# Reshaping a nanobody against a Fis family transcriptional regulator

The starting design is a 118-residue nanobody, set against a Fis family transcriptional regulator from Paraburkholderia (possibly just one domain of it).

Target: MLDPYNIGVCAELEIIAGMPVSKKTVSSRKAVQSRQSKRLFLPLARENAEKVVLRCRMALESIRRGDGDRTAADLMASTLLLTTFLTEAGHGLLPMSLLEETERMLFDTLNTGVQTGVWVFAEPLIRSLMTVVNEHDRQLRETRLRVVIEASARLDRYIDRQKAGAA

Starting nanobody: EVQLQASGGGLVQPGGSLRLSCAASGIVSRIQAMSWYRQAPGKQREVVATIARSGRTNYQDSVEGRFTISRDMAKNTVYLQMNSLKPEDTAVYFCNAILRGDTITFYWGQGTQVTVSS

Co-folded model of the target and the binder:
Amino acid sequence: MLDPYNIGVCAELEIIAGMPVSKKTVSSRKAVQSRQSKRLFLPLARENAEKVVLRCRMALESIRRGDGDRTAADLMASTLLLTTFLTEAGHGLLPMSLLEETERMLFDTLNTGVQTGVWVFAEPLIRSLMTVVNEHDRQLRETRLRVVIEASARLDRYIDRQKAGAA
Amino acid sequence: EVQLQASGGGLVQPGGSLRLSCAASGIVSRIQAMSWYRQAPGKQREVVATIARSGRTNYQDSVEGRFTISRDMAKNTVYLQMNSLKPEDTAVYFCNAILRGDTITFYWGQGTQVTVSS
């Protein structure tokens, strides 16, 4: 079973980290929300989308070279889930069957990694993840930021539900 | 199809040192990582140290700083230098190779006994 509290989801949230959180006063939150709401109709800034995708590609390359670790594996899991959530929200070009099979292969690999401490991916999984990362790149460049934020929030809720069920 | 031959175990006093060797033969070009595992009586086999194809190493917390995994590419051999040995390091040590293909395959060598006793 995939361990969702180990999924490296923070990369996209780190890029949004400058957004105000509910801790601020009502008037301060409204002013910050007004500035950020106009950006919600546009995709993530190109520079930020490129940073996220580069991190994903570097992680997959490290796995391909035989230098994968838990952090790289967790980033692949979060990327796959976000790609899947965006696809379910109507912003994907990959068949759901491809995403579902990739998830199955990845879960088996993550279970082996947790049990053995070794994070090696089989060739078919690496190829499928290359396709997923390419789709995620397109999604981030073309999907309005509001939709990406909603998918990220869905992933956070998914992770939280998995932690509660495991406890 | 990989075969692993482990050697170098023995009896040593606390604070002593041993060097384990694991020679790989067969289709060694597909090896993605080699590891040393150990199994103490009544305990589960646990990973001690790993060296990836890239040369990156990883260690169990209890041996970090005392054990060093290394390799000789020309001989297709991986070594475990064990320094400052403690009685709790007593175990059968196994080397392991991980191959990548359409699946992930594990190959195991025979165990070699390491005993740390006064």

A structure prediction model generates all the structures and binding outcomes here; none is measured. Numbering runs sequentially along each chain, with no antibody scheme.

The nanobody sits across two target loops. In CDR2, S54 and R56 hydrogen-bond to the acidic loop at target D67, and R56 makes salt bridges with D67 and D69. The other loop is largely hydrophobic: the nanobody's Q32 (CDR1), I98 and I104 (CDR3) gather around target V120. Also in CDR3, R100 reaches between the loops, G101 bonds to the backbone of target E123, and F106 rests on target T112.

Each variant carries substitutions in the nanobody and is compared with its parent, the best design so far.

1. Gain, loss or no change from I98D and G101R? A large predicted loss. In the parent, I98 lies against target V118 and V120, and G101 meets E123 backbone to backbone. The variant finds no dependable placement. A charge against two valines could be costly, as could a long side chain where the backbones approach.

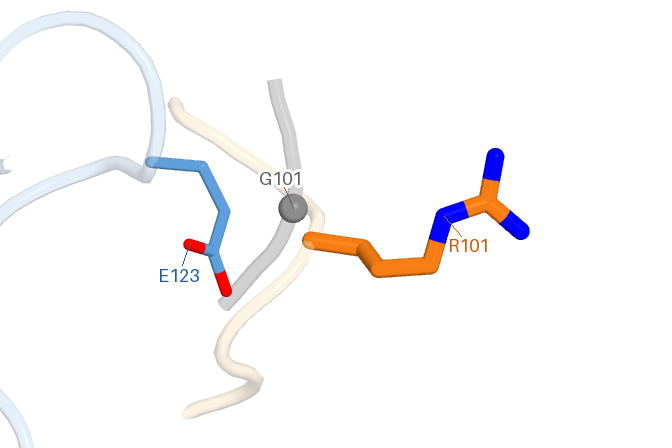
G101R near target E123, with the variant laid onto the parent's pose and, as in all close-ups, the old side chain gray, the new one orange and target residues blue. The close-ups each come from a single predicted structure, whose polar contacts are dashed; a bond that most other predictions lack is treated as absent in the text.

2. Would the I98V and G101I variant bind less well than the parent? Yes, far less well in the prediction, again without a clear pose. Valine keeps the hydrophobic character that suits target V118 and V120, so suspicion falls on the loss of glycine, whose flexibility may help CDR3 reach target E123. Neither substitution is tested alone.

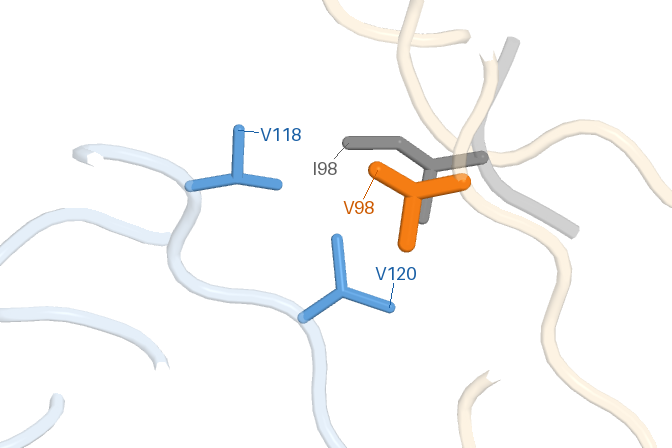
I98V beside target V118 and V120.

3. How would binding shift with R53E and G101Q? It would likely weaken. The nanobody docks differently: position 53 in CDR2, which only grazed target R65 and G66, now puts a negative charge near target E50. Q101 trades the bond with target E123 for a backbone hydrogen bond to target N134, and the new arrangement apparently fails to compensate.

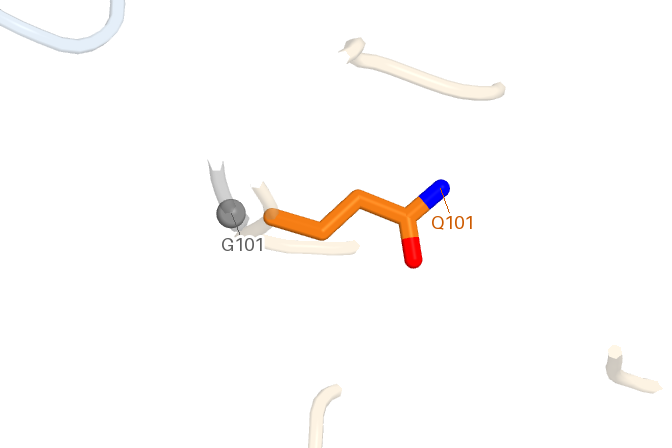
G101Q, with the parent laid onto the new pose and no target residue near enough to draw.

4. Do R56T and I98L bring a gain, a loss or no change? A predicted loss. L98 covers target V118 and V120 as isoleucine did. T56 hydrogen-bonds to target D67, but short, neutral threonine cannot reproduce arginine's salt bridges to D67 and D69, which is the likelier cost.

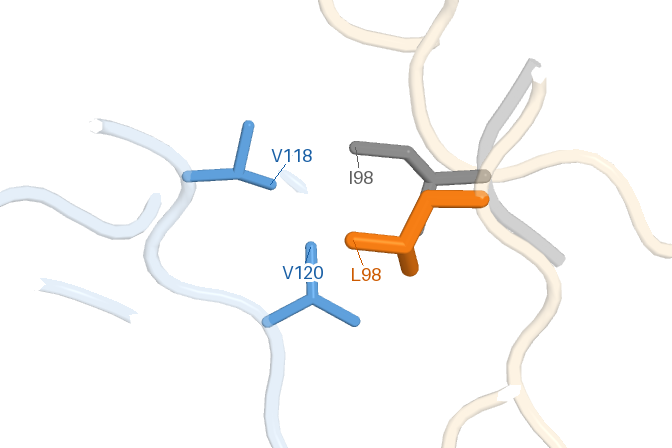
I98L with target V118 and V120.

5. Would S54K and I104F leave the nanobody binding less well? Yes, the model expects much weaker binding and cannot place the variant reliably. S54 hydrogen-bonded to target D67, while I104 nestled against target V120, F121 and A122. Lysine complements aspartate and phenylalanine is hydrophobic, but either may be too large for its spot.

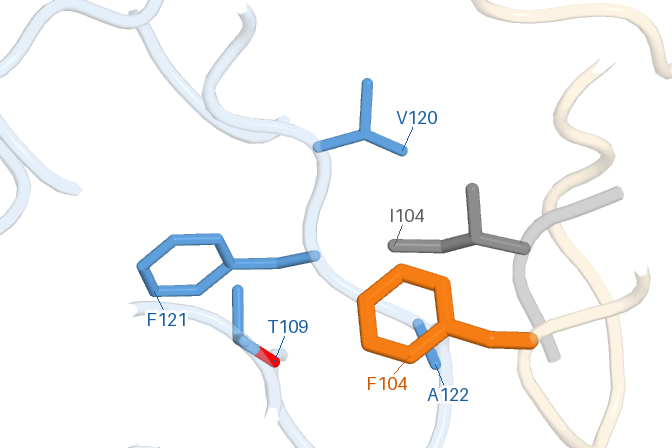
I104F among target T109, V120, F121 and A122.

6. What happens to binding with S54G and I98T? It would probably strengthen, and this variant becomes the parent. G54 gives up serine's hold on target D67 for a backbone hydrogen bond with target G66, and neighbouring R53 settles against G66 too. T98, branched like isoleucine but smaller, still touches target V118 and V120. A closer fit of CDR2 may explain the gain, though either substitution could contribute.

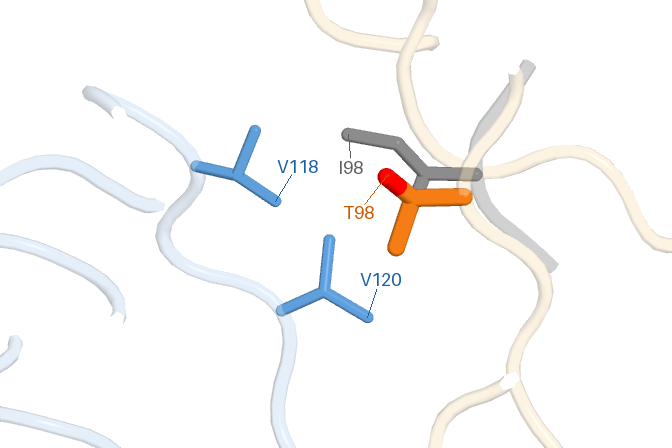
I98T next to target V118 and V120.

7. Gain, loss or no change from T98F and R100G? A heavy computed loss, with no trustworthy pose. R100 hydrogen-bonded to the backbone of target I63 and R64, formed a salt bridge with E123, and lay along V120, F121, A122 and I126. Glycine offers none of this, and a ring at 98 may also crowd target V118 and V120.

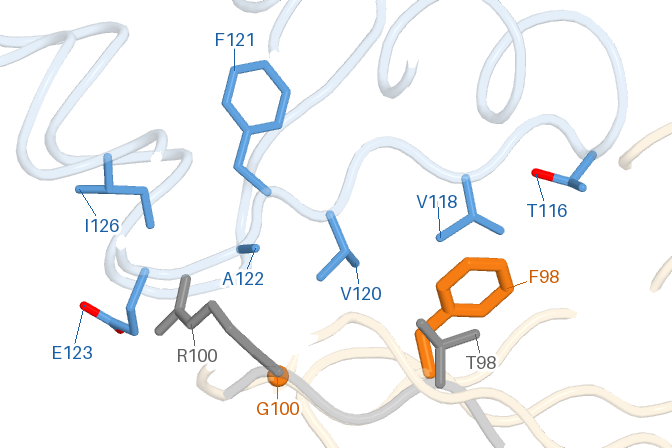
R100G and T98F with target T116, V118, V120, F121, A122, E123 and I126.

8. Would the A33E and I104V variant bind less well than the parent? Yes, it is predicted to be far weaker, and its position is uncertain. In the parent, A33 of CDR1 touches target V118, an awkward neighbour for a longer, charged glutamate. Valine is a milder change for I104, which rests on target V120 and A122.

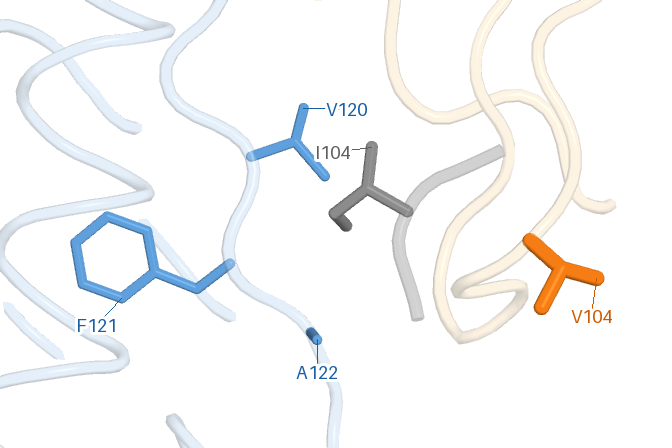
I104V near target V120, F121 and A122, with the variant laid onto the parent's pose.

9. How would binding respond to G55P and R100V? It would likely weaken sharply. P55 in CDR2 only brushes target D67, as glycine did. Of arginine's contacts, V100 keeps just target V120, and the nanobody's D102 ends up near target E123, acid beside acid. Q32 and R53 also lose their target contacts. Removing arginine seems the main cause, though proline could distort CDR2.

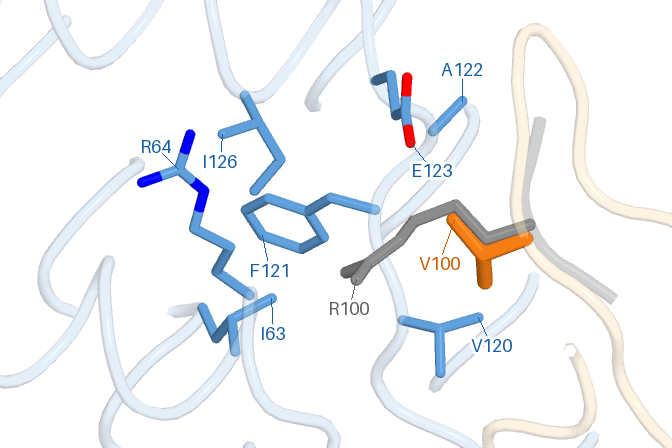
R100V with target I63, R64, V120, F121, A122, E123 and I126.

10. Is it a gain, a loss or no change with R100K and D102Q? A modelled loss. K100 preserves the salt bridge to target E123 and the bond to the R64 backbone, but no longer reaches I63 or I126. Q102 rests on target P124, which aspartate hardly met. Charge alone appears insufficient at 100, where arginine's broad tip can donate hydrogen bonds in more directions.

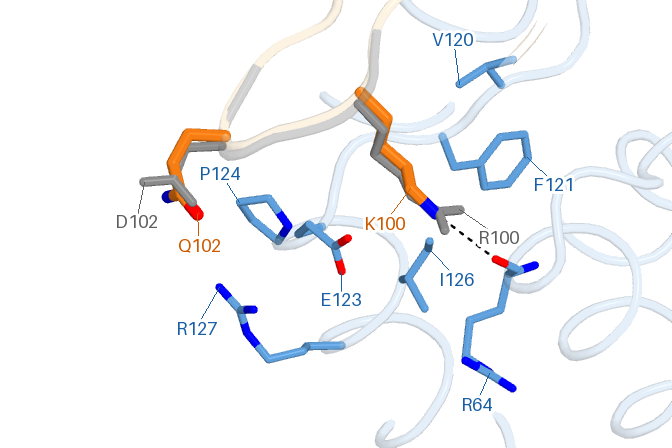
R100K and D102Q with target R64, V120, F121, E123, P124, I126 and R127.

11. Would A52V and T98L make a weaker binder than the parent? Yes, much weaker by prediction. In CDR2, A52 skimmed target G66, and V52 only skims G66 and D67. L98 keeps threonine's contacts with target V118 and V120, while the nanobody's T50 now touches V118. These contacts do not explain the drop.

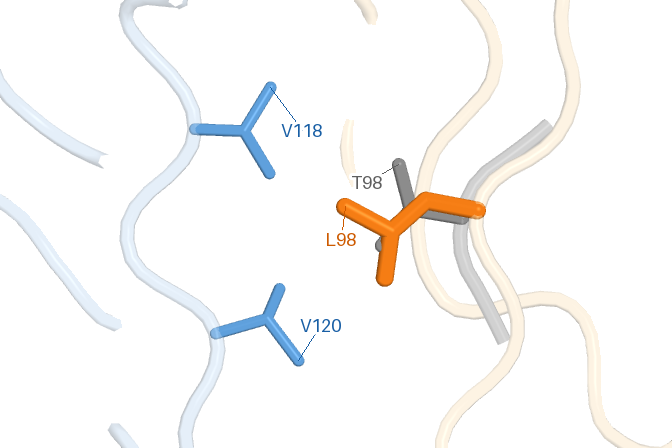
T98L against target V118 and V120.

12. How would binding shift with L99A and I104V? It would probably strengthen, so both are carried forward. Neither residue at CDR3 position 99 makes lasting contact with the target. V104 still sits on target V120 and A122, and R100 actually leaves V120, so the contacts offer no clear reason for the gain. Since I104V is compatible with improvement here, A33E becomes the stronger suspect in variant 8.

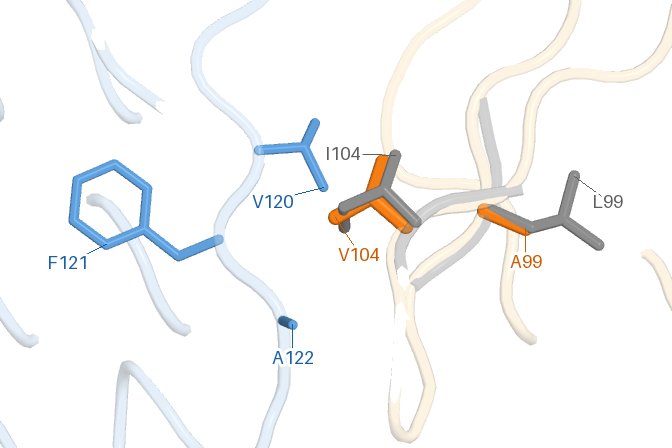
I104V and L99A with target V120, F121 and A122.

13. Gain, loss or no change from A52L and G54S? A predicted gain, giving a new parent. L52 reaches target D67, where alanine only grazed G66. The restored S54 keeps glycine's backbone bond with G66 while hydrogen-bonding to and leaning on D67. R100 returns to target V120, although the nanobody's V47 leaves target T116 and R53 loses a backbone bond to G66. Fuller coverage of D67 plausibly outweighs those losses.

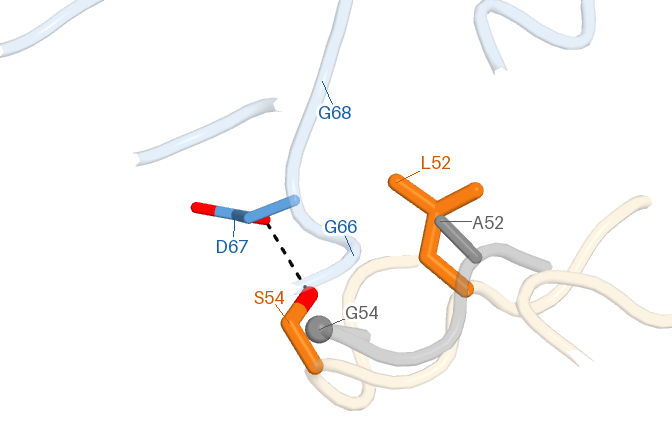
G54S and A52L with target G66, D67 and G68.

14. Would the L52A and V104Q variant bind less well than the parent? Yes, it is expected to bind far less well. A52 gives up target D67, and R53 and S54 lose contacts with target G66. Q104 hydrogen-bonds to the backbone of target V120 but abandons F121 and A122, while A33 comes off target V118. The grip on both loops loosens, which probably accounts for the decline.

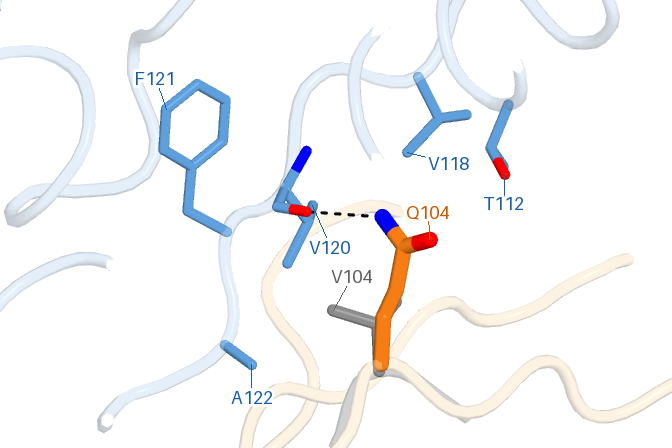
V104Q with target T112, V118, V120, F121 and A122.

15. Where does binding go with L52N and S54A? It would probably stay about the same, and the parent stands. N52 swaps leucine's packing for hydrogen bonds to target D67 and the G66 backbone, while A54 loses serine's hydrogen bonds but still touches D67. R53 gains a backbone bond to G66, and R56 sheds some contact with the loop. The exchanges seem to balance.

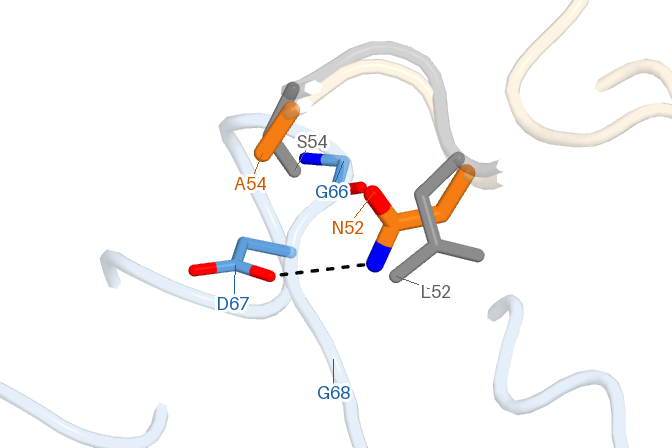
L52N and S54A with target G66, D67 and G68.

16. Do A33K and R56K bring a gain, a loss or no change? A large predicted loss. K33 trades contact with target V118 for a hydrogen bond to the backbone of target G117. Despite its charge, K56 keeps none of arginine's hold on target D67 and D69, and R53 and S54 lose contacts with that loop too. Lysine may be a poor substitute at 56, or its bulk at 33 may nudge the nanobody away.

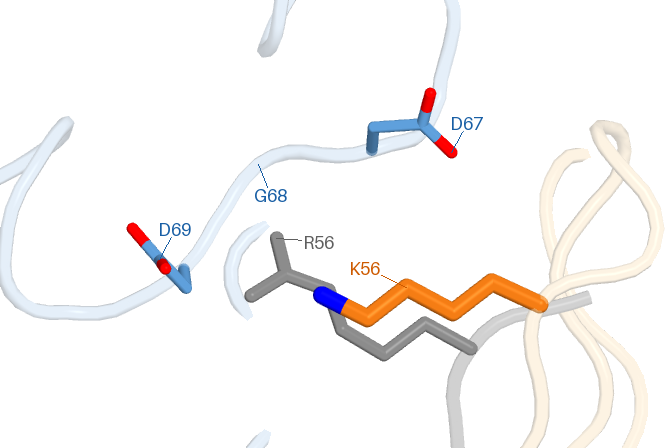
R56K with target D67, G68 and D69.

17. Would R53W and V104N leave the nanobody binding less well? Yes, far less well in the model. W53 makes only glancing contact with target G66, where arginine sat snugly, and S54 loses its backbone bond there. N104 bonds to the backbone of target V120 but gives up packing on V120 and F121. As with glutamine, a hydrogen bond seems a poor exchange for hydrophobic contact, though tryptophan may share the blame.

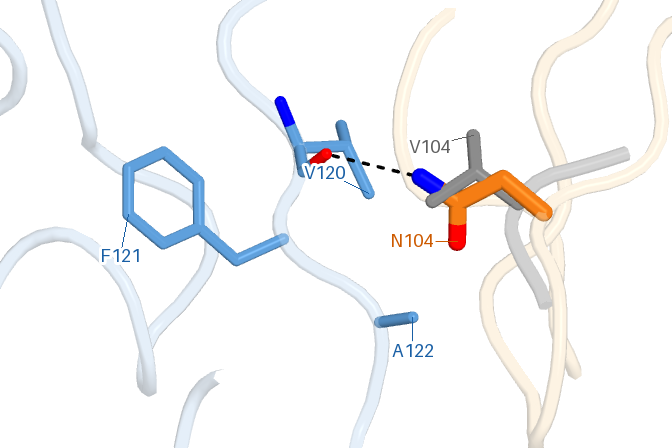
V104N with target V120, F121 and A122.

The best design overall is variant 13, which differs from the start by A52L, I98T, L99A and I104V. It is predicted to bind far better than the starting nanobody, and the model is confident in its interface.

Final nanobody: EVQLQASGGGLVQPGGSLRLSCAASGIVSRIQAMSWYRQAPGKQREVVATILRSGRTNYQDSVEGRFTISRDMAKNTVYLQMNSLKPEDTAVYFCNATARGDTVTFYWGQGTQVTVSS

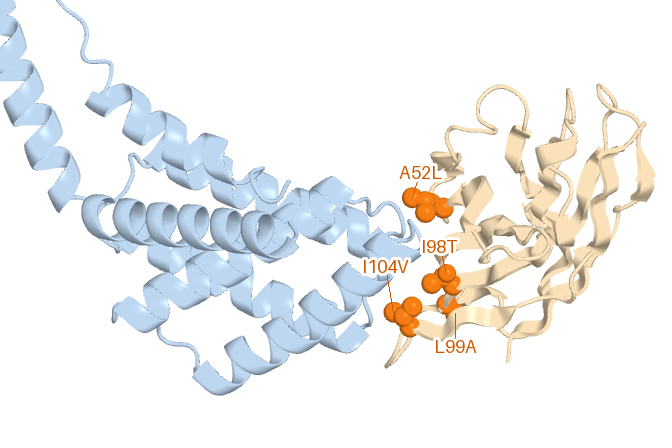
The whole final complex, with the target pale blue, the nanobody pale orange and the side chains that differ from the start as orange spheres.

So what does this target want from a binder? Substitutions always come in pairs here, so the lessons for single positions are inferences. The predictions favor arginine at nanobody position 100, bridging the target's I63 and R64 backbone and E123, with glycine beside it at 101. At the acidic loop, they favor arginine at 56 for target D67 and D69, and arginine at 53 against G66. Leucine at 52 with serine at 54 suits this loop, as does asparagine with alanine.

Against target V118 to A122, the predictions favor compact side chains: alanine at 33, threonine at 98 and valine at 104, with alanine at 99 off the interface. Q32 and F106 contribute contacts but are never varied. They argue against replacing arginine at 56 or 100, even with lysine, adding a side chain at 101, putting charge at 33, using leucine or a ring at 98, or placing an amide or a ring at 104.